Engineer: What is the target?

Analyst: It is the endoribonuclease YbeY from Synergistales, and the binder is a nanobody. The site spans a helical stretch with Tyr70 and Arg71, strands carrying Phe82 and Asp106, and loops bearing Leu84, Trp85 and Trp99. Every structure and binding outcome here is computed, not measured.

Engineer: Numbering runs sequentially along each chain. The target sequence is: MEISLDVSGEEQVELAMGKPCPLEELRDLAHKIINKELNELVNGENDIKSIEVSLTFVGPDEIRELNREYRDTDEPTDVLSFPLWEGENGRFVVPSSDWGEIALGDIVICPNVVAEFAEKFGKRPEDELMLIYVHGLLHLLGYDHATPEEEAVMWRKQAEYLSKGEGDI

The starting nanobody is: EVQLLESGGGLVQPGGSLRLSCAASGRTSGIPIKAWFRQAPGKERELVSEISYFGRTNYADSVKGRFTISRDNSKNTLYLQMNSLKPEDTAVYYCNAKKNYGGEEYDYWGQGTLVTVSS

Backbone model:
């Protein structure tokens, strides 16, 4: 199964955080998460050949406008996710064998807000970026945090995927 | 509240083309028109094509290469261009506007437009 991450606006990461966008790490993490989550869901019963995710980095003004339009909240936010594969109640709908190539949806991240949260929690900006990115990916796969049970699953998955890629050197 | 109205259906011969439109009215802000479904007589409704907020598209393999979804946000209108039509494309076609993220749930459907492909 081929997995692609289509990234735009990556210069916004360097502008906000002083470091280049970690594209290779973002792509590697997309491969890891999507392969694991979908293999568990489909049990190898479909012929998905490729999966695409759209990731766009934007500034605070643009994400504020998106948040106002999409969530009725006139404030900047760190991430917005726009899933395509959702059923009733926003759950991920497993693609049938009639779907060989699919796009999961869009993730939009504001690195400025991510950097502010990193400072607030005493974390490196790149670590917070990875957390927020994983959060956005899990939303495209139908995870949510509207209930305490859902929130616990979400936090566990985020911790699982983030604990393996980070060497402390 | 959002209301969706499909149009452009009709009777067409195999190999023909039709263009479906879905116009949204009412308070449509933040609730994108995103998908076309179809339902043949005696069958379950099935997803045909969808388009993400940022324009990424999905097509069922049975229509890929023949159908094209597009959206004009300035007119709040979703389109489905259907080319090389086959008898098995005969169905009522429905558009869908949906938002199920962040604790808000909106799921609007049109009344449908009939497409008949018959020799």
């Amino acid at each position: 199964m081929e997995i692609s991450l289509d990234v735009s606006g990556e210069e916004q990461v360097e502008l906000a955080m002083g470091k280049p966008c970690p594209l290779e790490e973002l792509r590697d993490l997309a491969h890891k998460i999507i392969n694991k989550e979908l293999n568990e869901l489909v049990n190898g019963e479909n012929d998905i050949k490729s999966i695409e995710v759209s990731l766009t980095f934007v500034g605070p003004d643009e994400i504020r406008e998106l948040n106002r339009e999409y969530r009725d909240t006139d404030e900047p936010t760190d991430v917005l996710s726009f899933p395509l594969w959702e059923g009733e109640n926003g759950r991920f709908v497993v693609p049938s064998s009639d779907w060989g190539e699919i796009a999961l949806g869009d993730i939009v991240i504001c690195p400025n807000v991510v950097a502010e949260f990193a400072e607030k929690f005493g974390k490196r900006p790149e670590d917070e970026l990875m957390l927020i990115y994983v959060h956005g990916l899990l939303h495209l796969l139908g995870y949510d945090h509207a209930t305490p049970e859902e929130e616990a699953v979400m936090w566990r998955k985020q911790a699982e995927y983030l604990s393996k890629g980070e060497g402390d050197i | 509240e959002v209301q969706l109205l499909e149009s452009g259906g009709g009777l067409v011969q195999p190999g023909g083309s039709l263009r479906l439109s879905c116009a949204a009215s009412g308070r449509t802000s933040g609730i994108p028109i995103k998908a076309w479904f179809r339902q043949a007589p005696g069958k379950e409704r099935e997803l045909v094509s969808e388009i993400s907020y940022f324009g990424r598209t999905n097509y069922a393999d049975s229509v890929k290469g023949r159908f094209t979804i597009s959206r004009d946000n300035s007119k709040n209108t979703l389109y489905l261009q259907m080319n090389s039509l086959k008898p098995e494309d005969t169905a009522v076609y429905y558009c869908n506007a949906k938002k199920n993220y962040g604790g808000e749930e909106y799921d609007y459907w049109g009344q449908g437009t009939l497409v008949t492909v018959s020799s």

Is the variant with K34M, Y53P and N100Y predicted to bind better, worse or the same?

Analyst: Better, and it becomes the best design so far. In the binder's CDR2, Pro53 rests against the target's Tyr70 and Phe82, giving up Tyr53's hydrogen bonds to Glu69 and Asp106. In CDR3, Tyr100 lies against the target's Arg71, whereas Asn100 bonded to the Gly87 backbone. Met34 makes no lasting contact. The binder's Pro32 and Ile33 also settle onto Tyr70, Phe82 and Leu84. Added nonpolar contact may outweigh the lost hydrogen bonds, but no single substitution can take the credit.

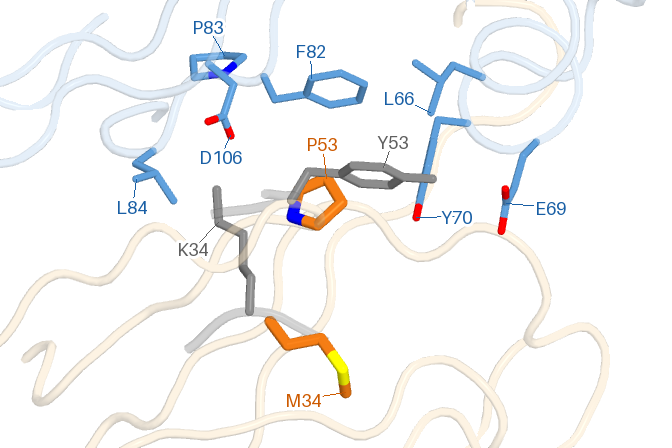
Y53P and K34M, with the target's Tyr70, Phe82 and Leu84; old side chains are gray, new ones orange and target residues blue. Only one of the repeated predictions is pictured each time, with dashes for its possible hydrogen bonds; the description keeps to bonds found in a majority of the models.

Engineer: Should D107W count as a predicted gain in binding?

Analyst: Yes, it gains, and it is carried forward. The binder's Asp107, in CDR3, only grazed the target's Glu88, while Trp107 lies against Gly87 and Glu88. A broad ring probably suits this acidic loop better than another negative charge.

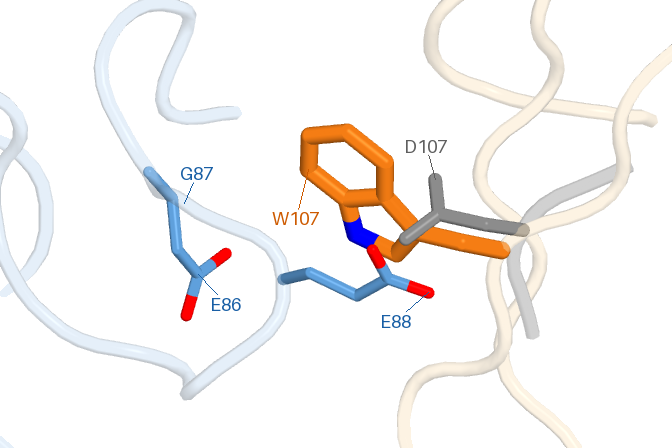
D107W, with the target's Glu86, Gly87 and Glu88.

Engineer: Would G30H, I31F and S52W strengthen the modelled grip?

Analyst: No, they weaken it greatly, leaving no reliable placement on the target. The binder's Gly30 and Ile31, in CDR1, only brushed the helical stretch, while Ser52 in CDR2 hydrogen-bonded to the target's Asp106. Tryptophan may be too large there, though all three substitutions add bulk.

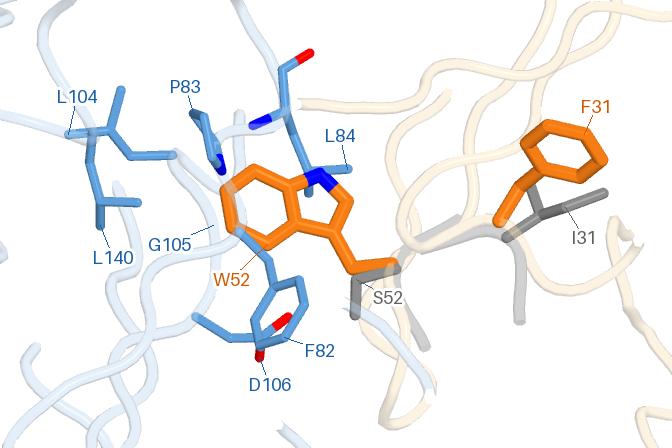
S52W and I31F laid onto the earlier pose, with the target's Phe82, Leu84 and Asp106.

Engineer: Are E50F, R56K and W107Y likely to hurt the interaction?

Analyst: Yes, the prediction is far worse. The binder's Phe50 keeps Glu50's contact with the target's Leu84 and adds Trp85, and Tyr107 bonds to the Gly87 backbone. But Lys56 retains only Arg56's salt bridges to Asp6 and Glu52, losing those links that reached Asp106 and Ser54. Arginine's forked tip can serve more partners than lysine's, which may matter, although the substitution is not isolated.

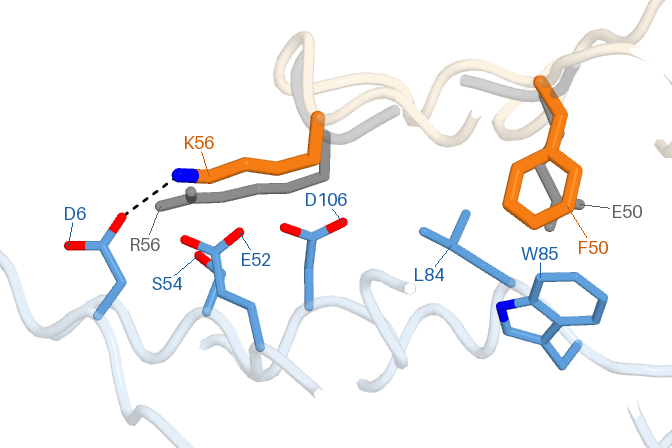
R56K and E50F, with the target's Asp6, Glu52, Trp85 and Asp106.

Engineer: How is the variant with S29G, G30R and P53S predicted to compare with the best design so far?

Analyst: Far worse, with no trustworthy binding arrangement. The binder's Ser29 and Gly30 lightly touched the target's Glu69, and Pro53 sat against Tyr70 and Phe82. Replacing a rigid, nonpolar ring with serine could loosen that patch, but the CDR1 changes could also be responsible.

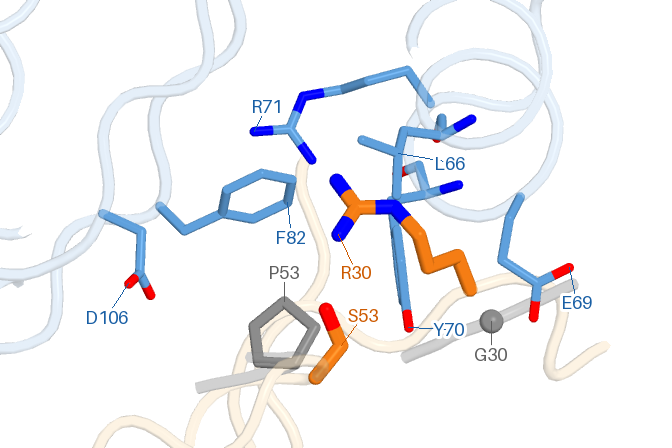
G30R and P53S laid onto the earlier pose, with the target's Glu69, Tyr70 and Phe82.

Engineer: Is I31D expected to gain binding?

Analyst: No, it is expected to lose binding. Both residues at the binder's position 31 merely skim the target's Tyr70. Elsewhere, the binder's Ser52 gains contact with Leu84 and Asn58 loses Ile102. These contacts do not clearly explain the loss.

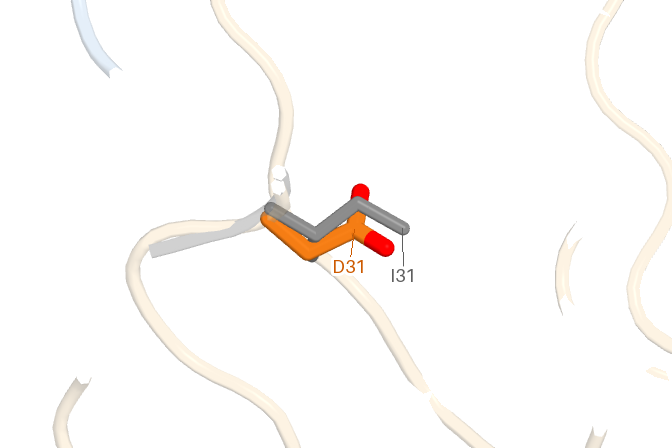
I31D, with no target residue close enough to draw.

Engineer: Would P32D, F54L and K98R tighten the predicted hold?

Analyst: Yes, they strengthen it, and all three join the best design so far. The binder's Asp32 keeps proline's contacts with the target's Tyr70 and Phe82 and adds a salt bridge to Arg71. Leu54 still meets Phe82 and Asp106 but lacks phenylalanine's reach to Leu66 and Val108. Arg98, like the lysine before it, only brushes the loop around Leu84. The salt bridge is a tempting explanation, but the gain belongs to the set.

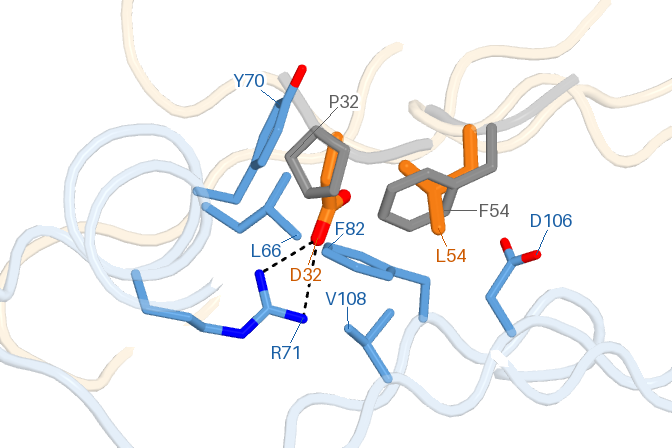
F54L and P32D, with the target's Tyr70, Arg71, Phe82 and Asp106.

Engineer: Is S52K likely to harm binding?

Analyst: Yes, severely: no credible complex is predicted. The binder's Ser52 hydrogen-bonded to the target's Asp106, and lysine might seem a natural partner for that acid. Since this is the only change, the likely lesson is that the position has room for a short side chain and little more, whatever the charge.

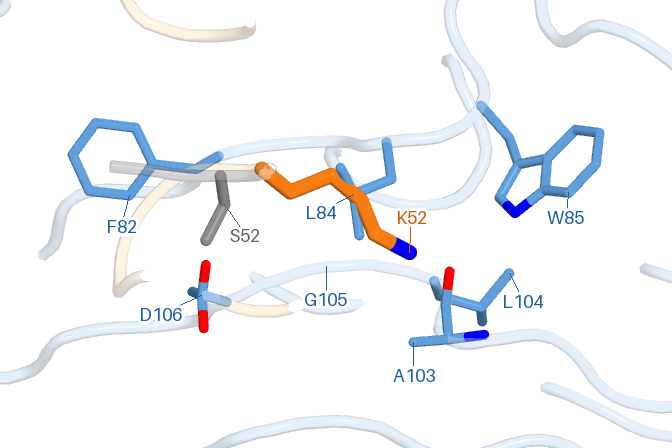
S52K laid onto the earlier pose, with the target's Phe82, Leu84 and Asp106.

Engineer: Do G30E, R56Y and R98K leave predicted binding better, worse or the same?

Analyst: Far worse. The binder's Tyr56 hydrogen-bonds to the target's Glu52 and lies along the strands, but Arg56's salt bridges to Asp6, Glu52 and Asp106 are gone. Glu30 keeps glycine's backbone bond to Glu69 and touches more of the target, while bringing a negative charge near Asp72. Lys98 bonds to the Glu86 backbone. Lost charge pairing and added repulsion are both plausible causes.

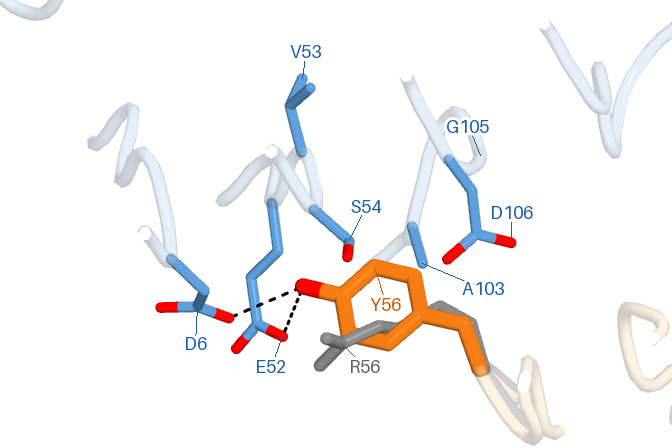
R56Y, with the target's Asp6, Glu52, Ser54 and Asp106.

Engineer: Should G102L be considered a predicted gain?

Analyst: No, it is about neutral and is not kept. Neither glycine nor leucine at this CDR3 position stays in touch with the target, so the added nonpolar surface seems to have no partner. The binder's Arg56 loses its bridge to Asp106 without evident cost.

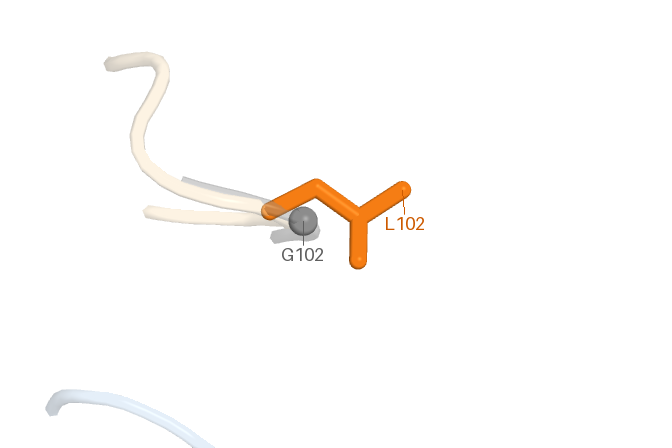
G102L, with no target residue close enough to draw.

Engineer: Would Y100F strengthen the computed grip?

Analyst: No, it stays roughly where it was, and the binder keeps Tyr100. Either ring rests against the target's Arg71, which suggests that the hydroxyl contributes little.

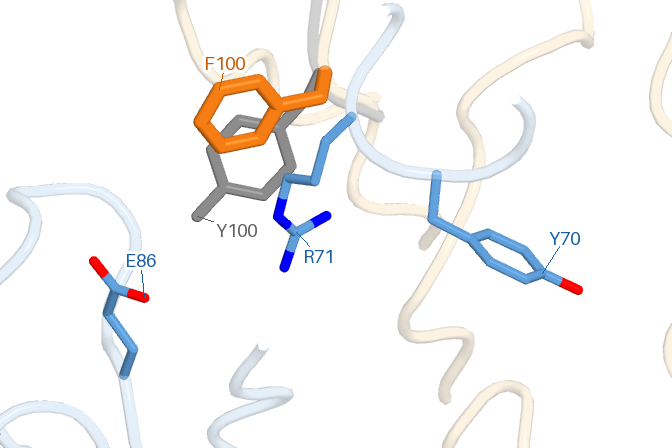
Y100F, with the target's Tyr70, Arg71 and Glu86.

Engineer: Is N58L likely to hurt the interaction?

Analyst: Yes, the predicted loss is large. The binder's Asn58, in CDR2, sits against the target's Trp85 and Trp99 and hydrogen-bonds to the Ala103 backbone. Leucine keeps the tryptophans and adds Leu84, but cannot make that bond. The binder's Asp61 also loses its backbone bond to Asp98. Even among aromatic neighbours, a well-placed polar group appears to be worth more than extra nonpolar contact.

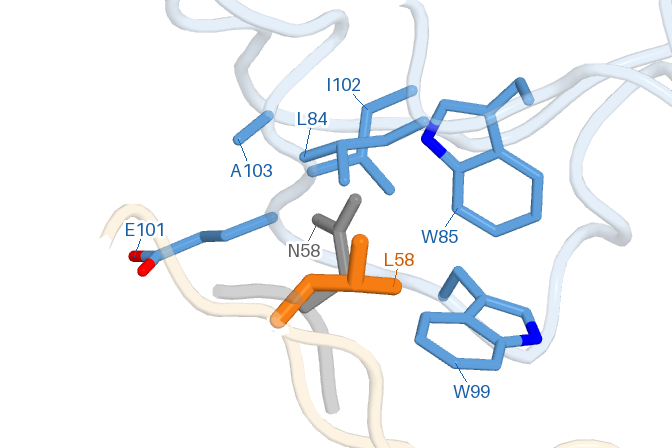
N58L, with the target's Leu84, Trp85, Trp99 and Ala103.

Engineer: Is L54R predicted to be better, worse or the same?

Analyst: Far worse. The binder's Arg54 keeps leucine's contacts with the target's Phe82 and Asp106 and reaches Val108, yet forms no salt bridge. The binder's Ile33 also slips off Phe82. An unpaired charge is probably costly in a largely nonpolar spot that accepts phenylalanine or leucine.

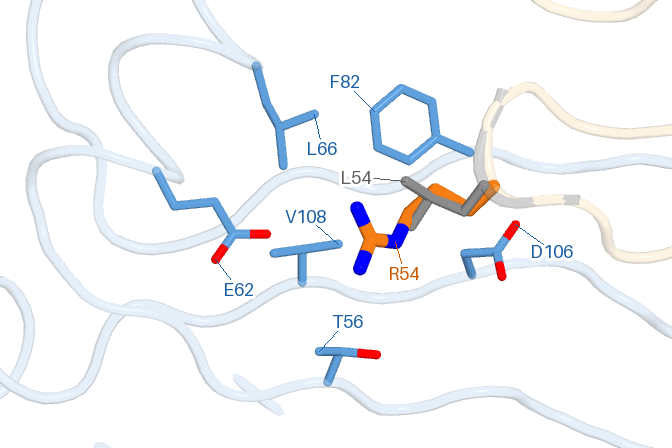
L54R, with the target's Leu66, Phe82, Asp106 and Val108.

Engineer: Do L54A, Y100S and Y101H make a gain-of-binding variant?

Analyst: No, they are predicted to lose a great deal. The binder's Ala54 no longer reaches the target's Phe82 and scarcely meets Asp106. Ser100 stays against Arg71 and adds a hydrogen bond to it, while His101, like the tyrosine it replaces, only grazes Asp72. Uncovering Phe82 is a plausible cause, though the other changes may contribute.

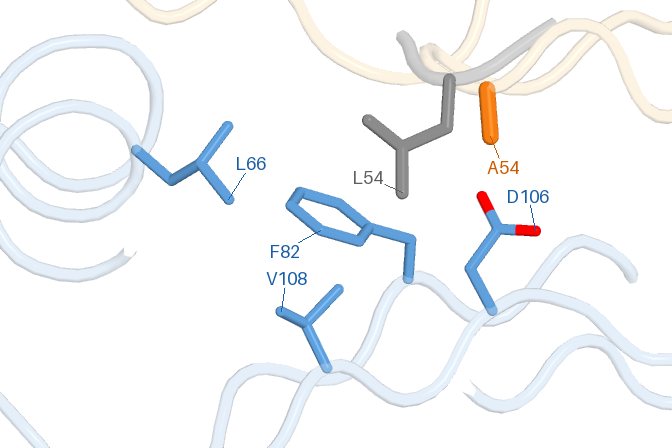
L54A, with the target's Leu66, Phe82, Asp106 and Val108.

Engineer: Would D32V strengthen the modelled hold?

Analyst: No, it is about unchanged, so Asp32 stays. The binder's Val32 touches the target's Phe82 but gives up Tyr70 and the salt bridge to Arg71. That bridge therefore looks dispensable, which cautions against crediting it for the earlier gain. The binder's Ile33 leaves Phe82 here too, so that shift alone is unlikely to explain the losses with N58L and L54R.

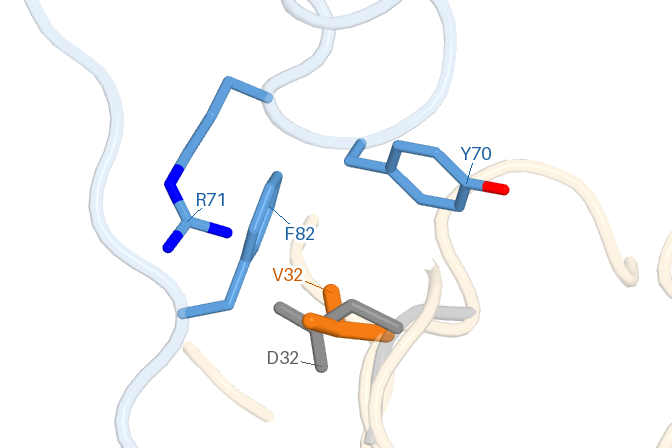
D32V, with the target's Tyr70, Arg71 and Phe82.

Engineer: Is Y100R expected to hurt binding?

Analyst: No, it probably stays the same, and the substitution is not kept. The binder's Arg100 lies against the target's Arg71 as tyrosine did, bringing like charges together, but also forms a salt bridge with Glu86. Those effects may offset each other. Elsewhere, the binder's Leu54 loses Phe82 and Arg56 loses its bridge to Asp106, so neither contact seems essential alone.

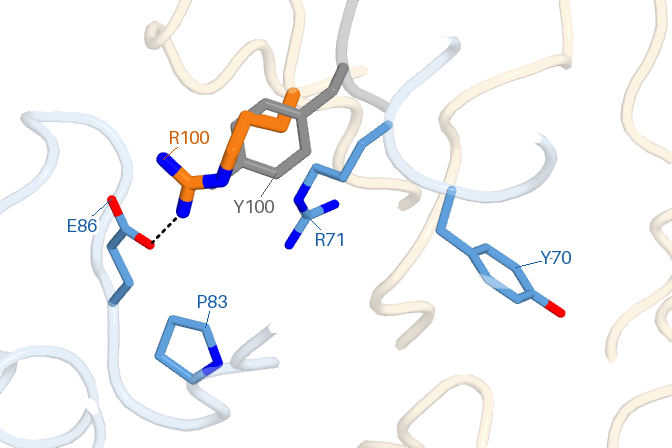
Y100R, with the target's Arg71 and Glu86.

Engineer: Are I51E, S52H and L54I together predicted to bind better, worse or the same?

Analyst: Far worse, with no dependable fit to the target. The binder's Ile51 only brushed the target's Leu84, Ser52 bonded to Asp106, and Leu54 met Phe82 and Asp106. Histidine fits the pattern of oversized residues at position 52, although the new charge at 51 or altered branching at 54 may also matter.

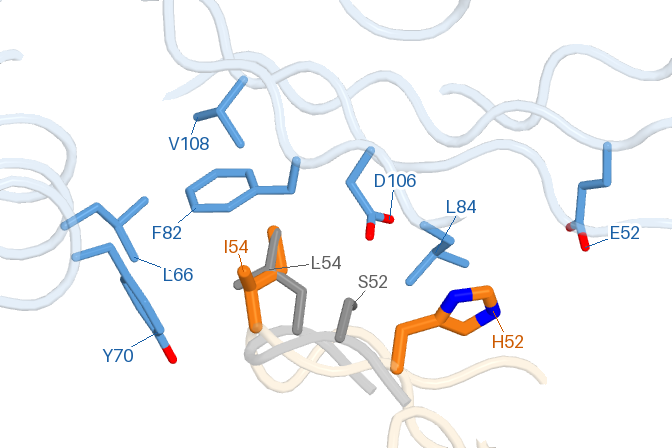
L54I and S52H laid onto the earlier pose, with the target's Phe82, Leu84 and Asp106.

Engineer: Should S52F, Y59M and Y100K count as a predicted gain?

Analyst: No, they bring a large loss, and no convincing complex emerges. The binder's Tyr59 had only slight contact with the target's Trp99, and position 100, beside Arg71, tolerates positively charged arginine. That makes Phe52, which cannot replace serine's bond to Asp106, the likeliest cause, though it is not isolated.

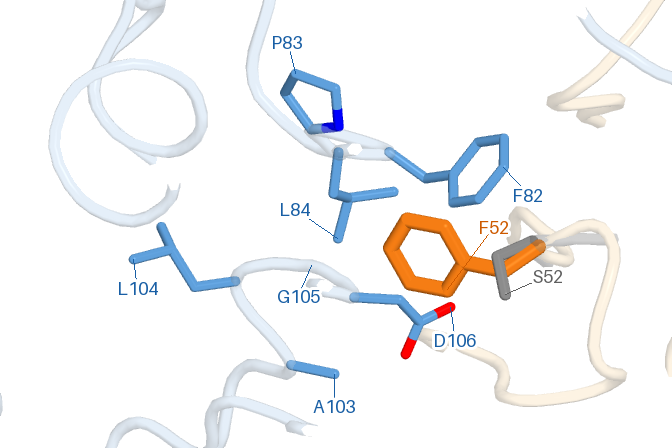
S52F laid onto the earlier pose, with the target's Phe82, Leu84 and Asp106.

Engineer: Which design is best overall?

Analyst: The one carrying P32D, K34M, Y53P, F54L, K98R, N100Y and D107W. It is predicted to bind far better than the start, with a confidently modelled interface. Its sequence is: EVQLLESGGGLVQPGGSLRLSCAASGRTSGIDIMAWFRQAPGKERELVSEISPLGRTNYADSVKGRFTISRDNSKNTLYLQMNSLKPEDTAVYYCNARKYYGGEEYWYWGQGTLVTVSS

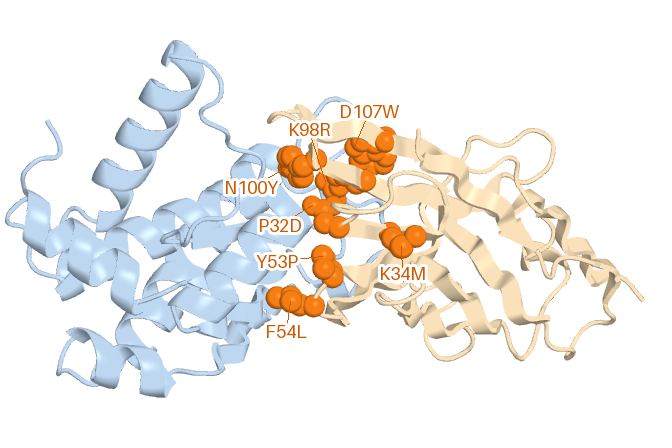
The whole final complex, with the target pale blue, the binder pale orange and side chains that differ from the start as orange spheres.

Engineer: What does this target want from a binder?

Analyst: The predictions favor a precisely fitted CDR2. That means a small Ser52 bonding to the target's Asp106, Asn58 bonding to the Ala103 backbone, and a sizeable nonpolar residue at 54 beside Phe82. They also favor Pro53 against Tyr70 and Phe82, and Arg56 facing the acidic Asp6 and Glu52, though those positions change only in combinations. In CDR3, tryptophan at 107 is favored over aspartate against Gly87 and Glu88. The binder's framework residues Leu47, Ala60 and Asp61 cover the target's Trp99, but remain untested.

The binder's positions 32, 100 and 102 look more forgiving. The predictions argue against bulk at 52, arginine at 54, leucine at 58 and aspartate at 31, and they suggest caution about replacing Arg56 or enlarging Gly30.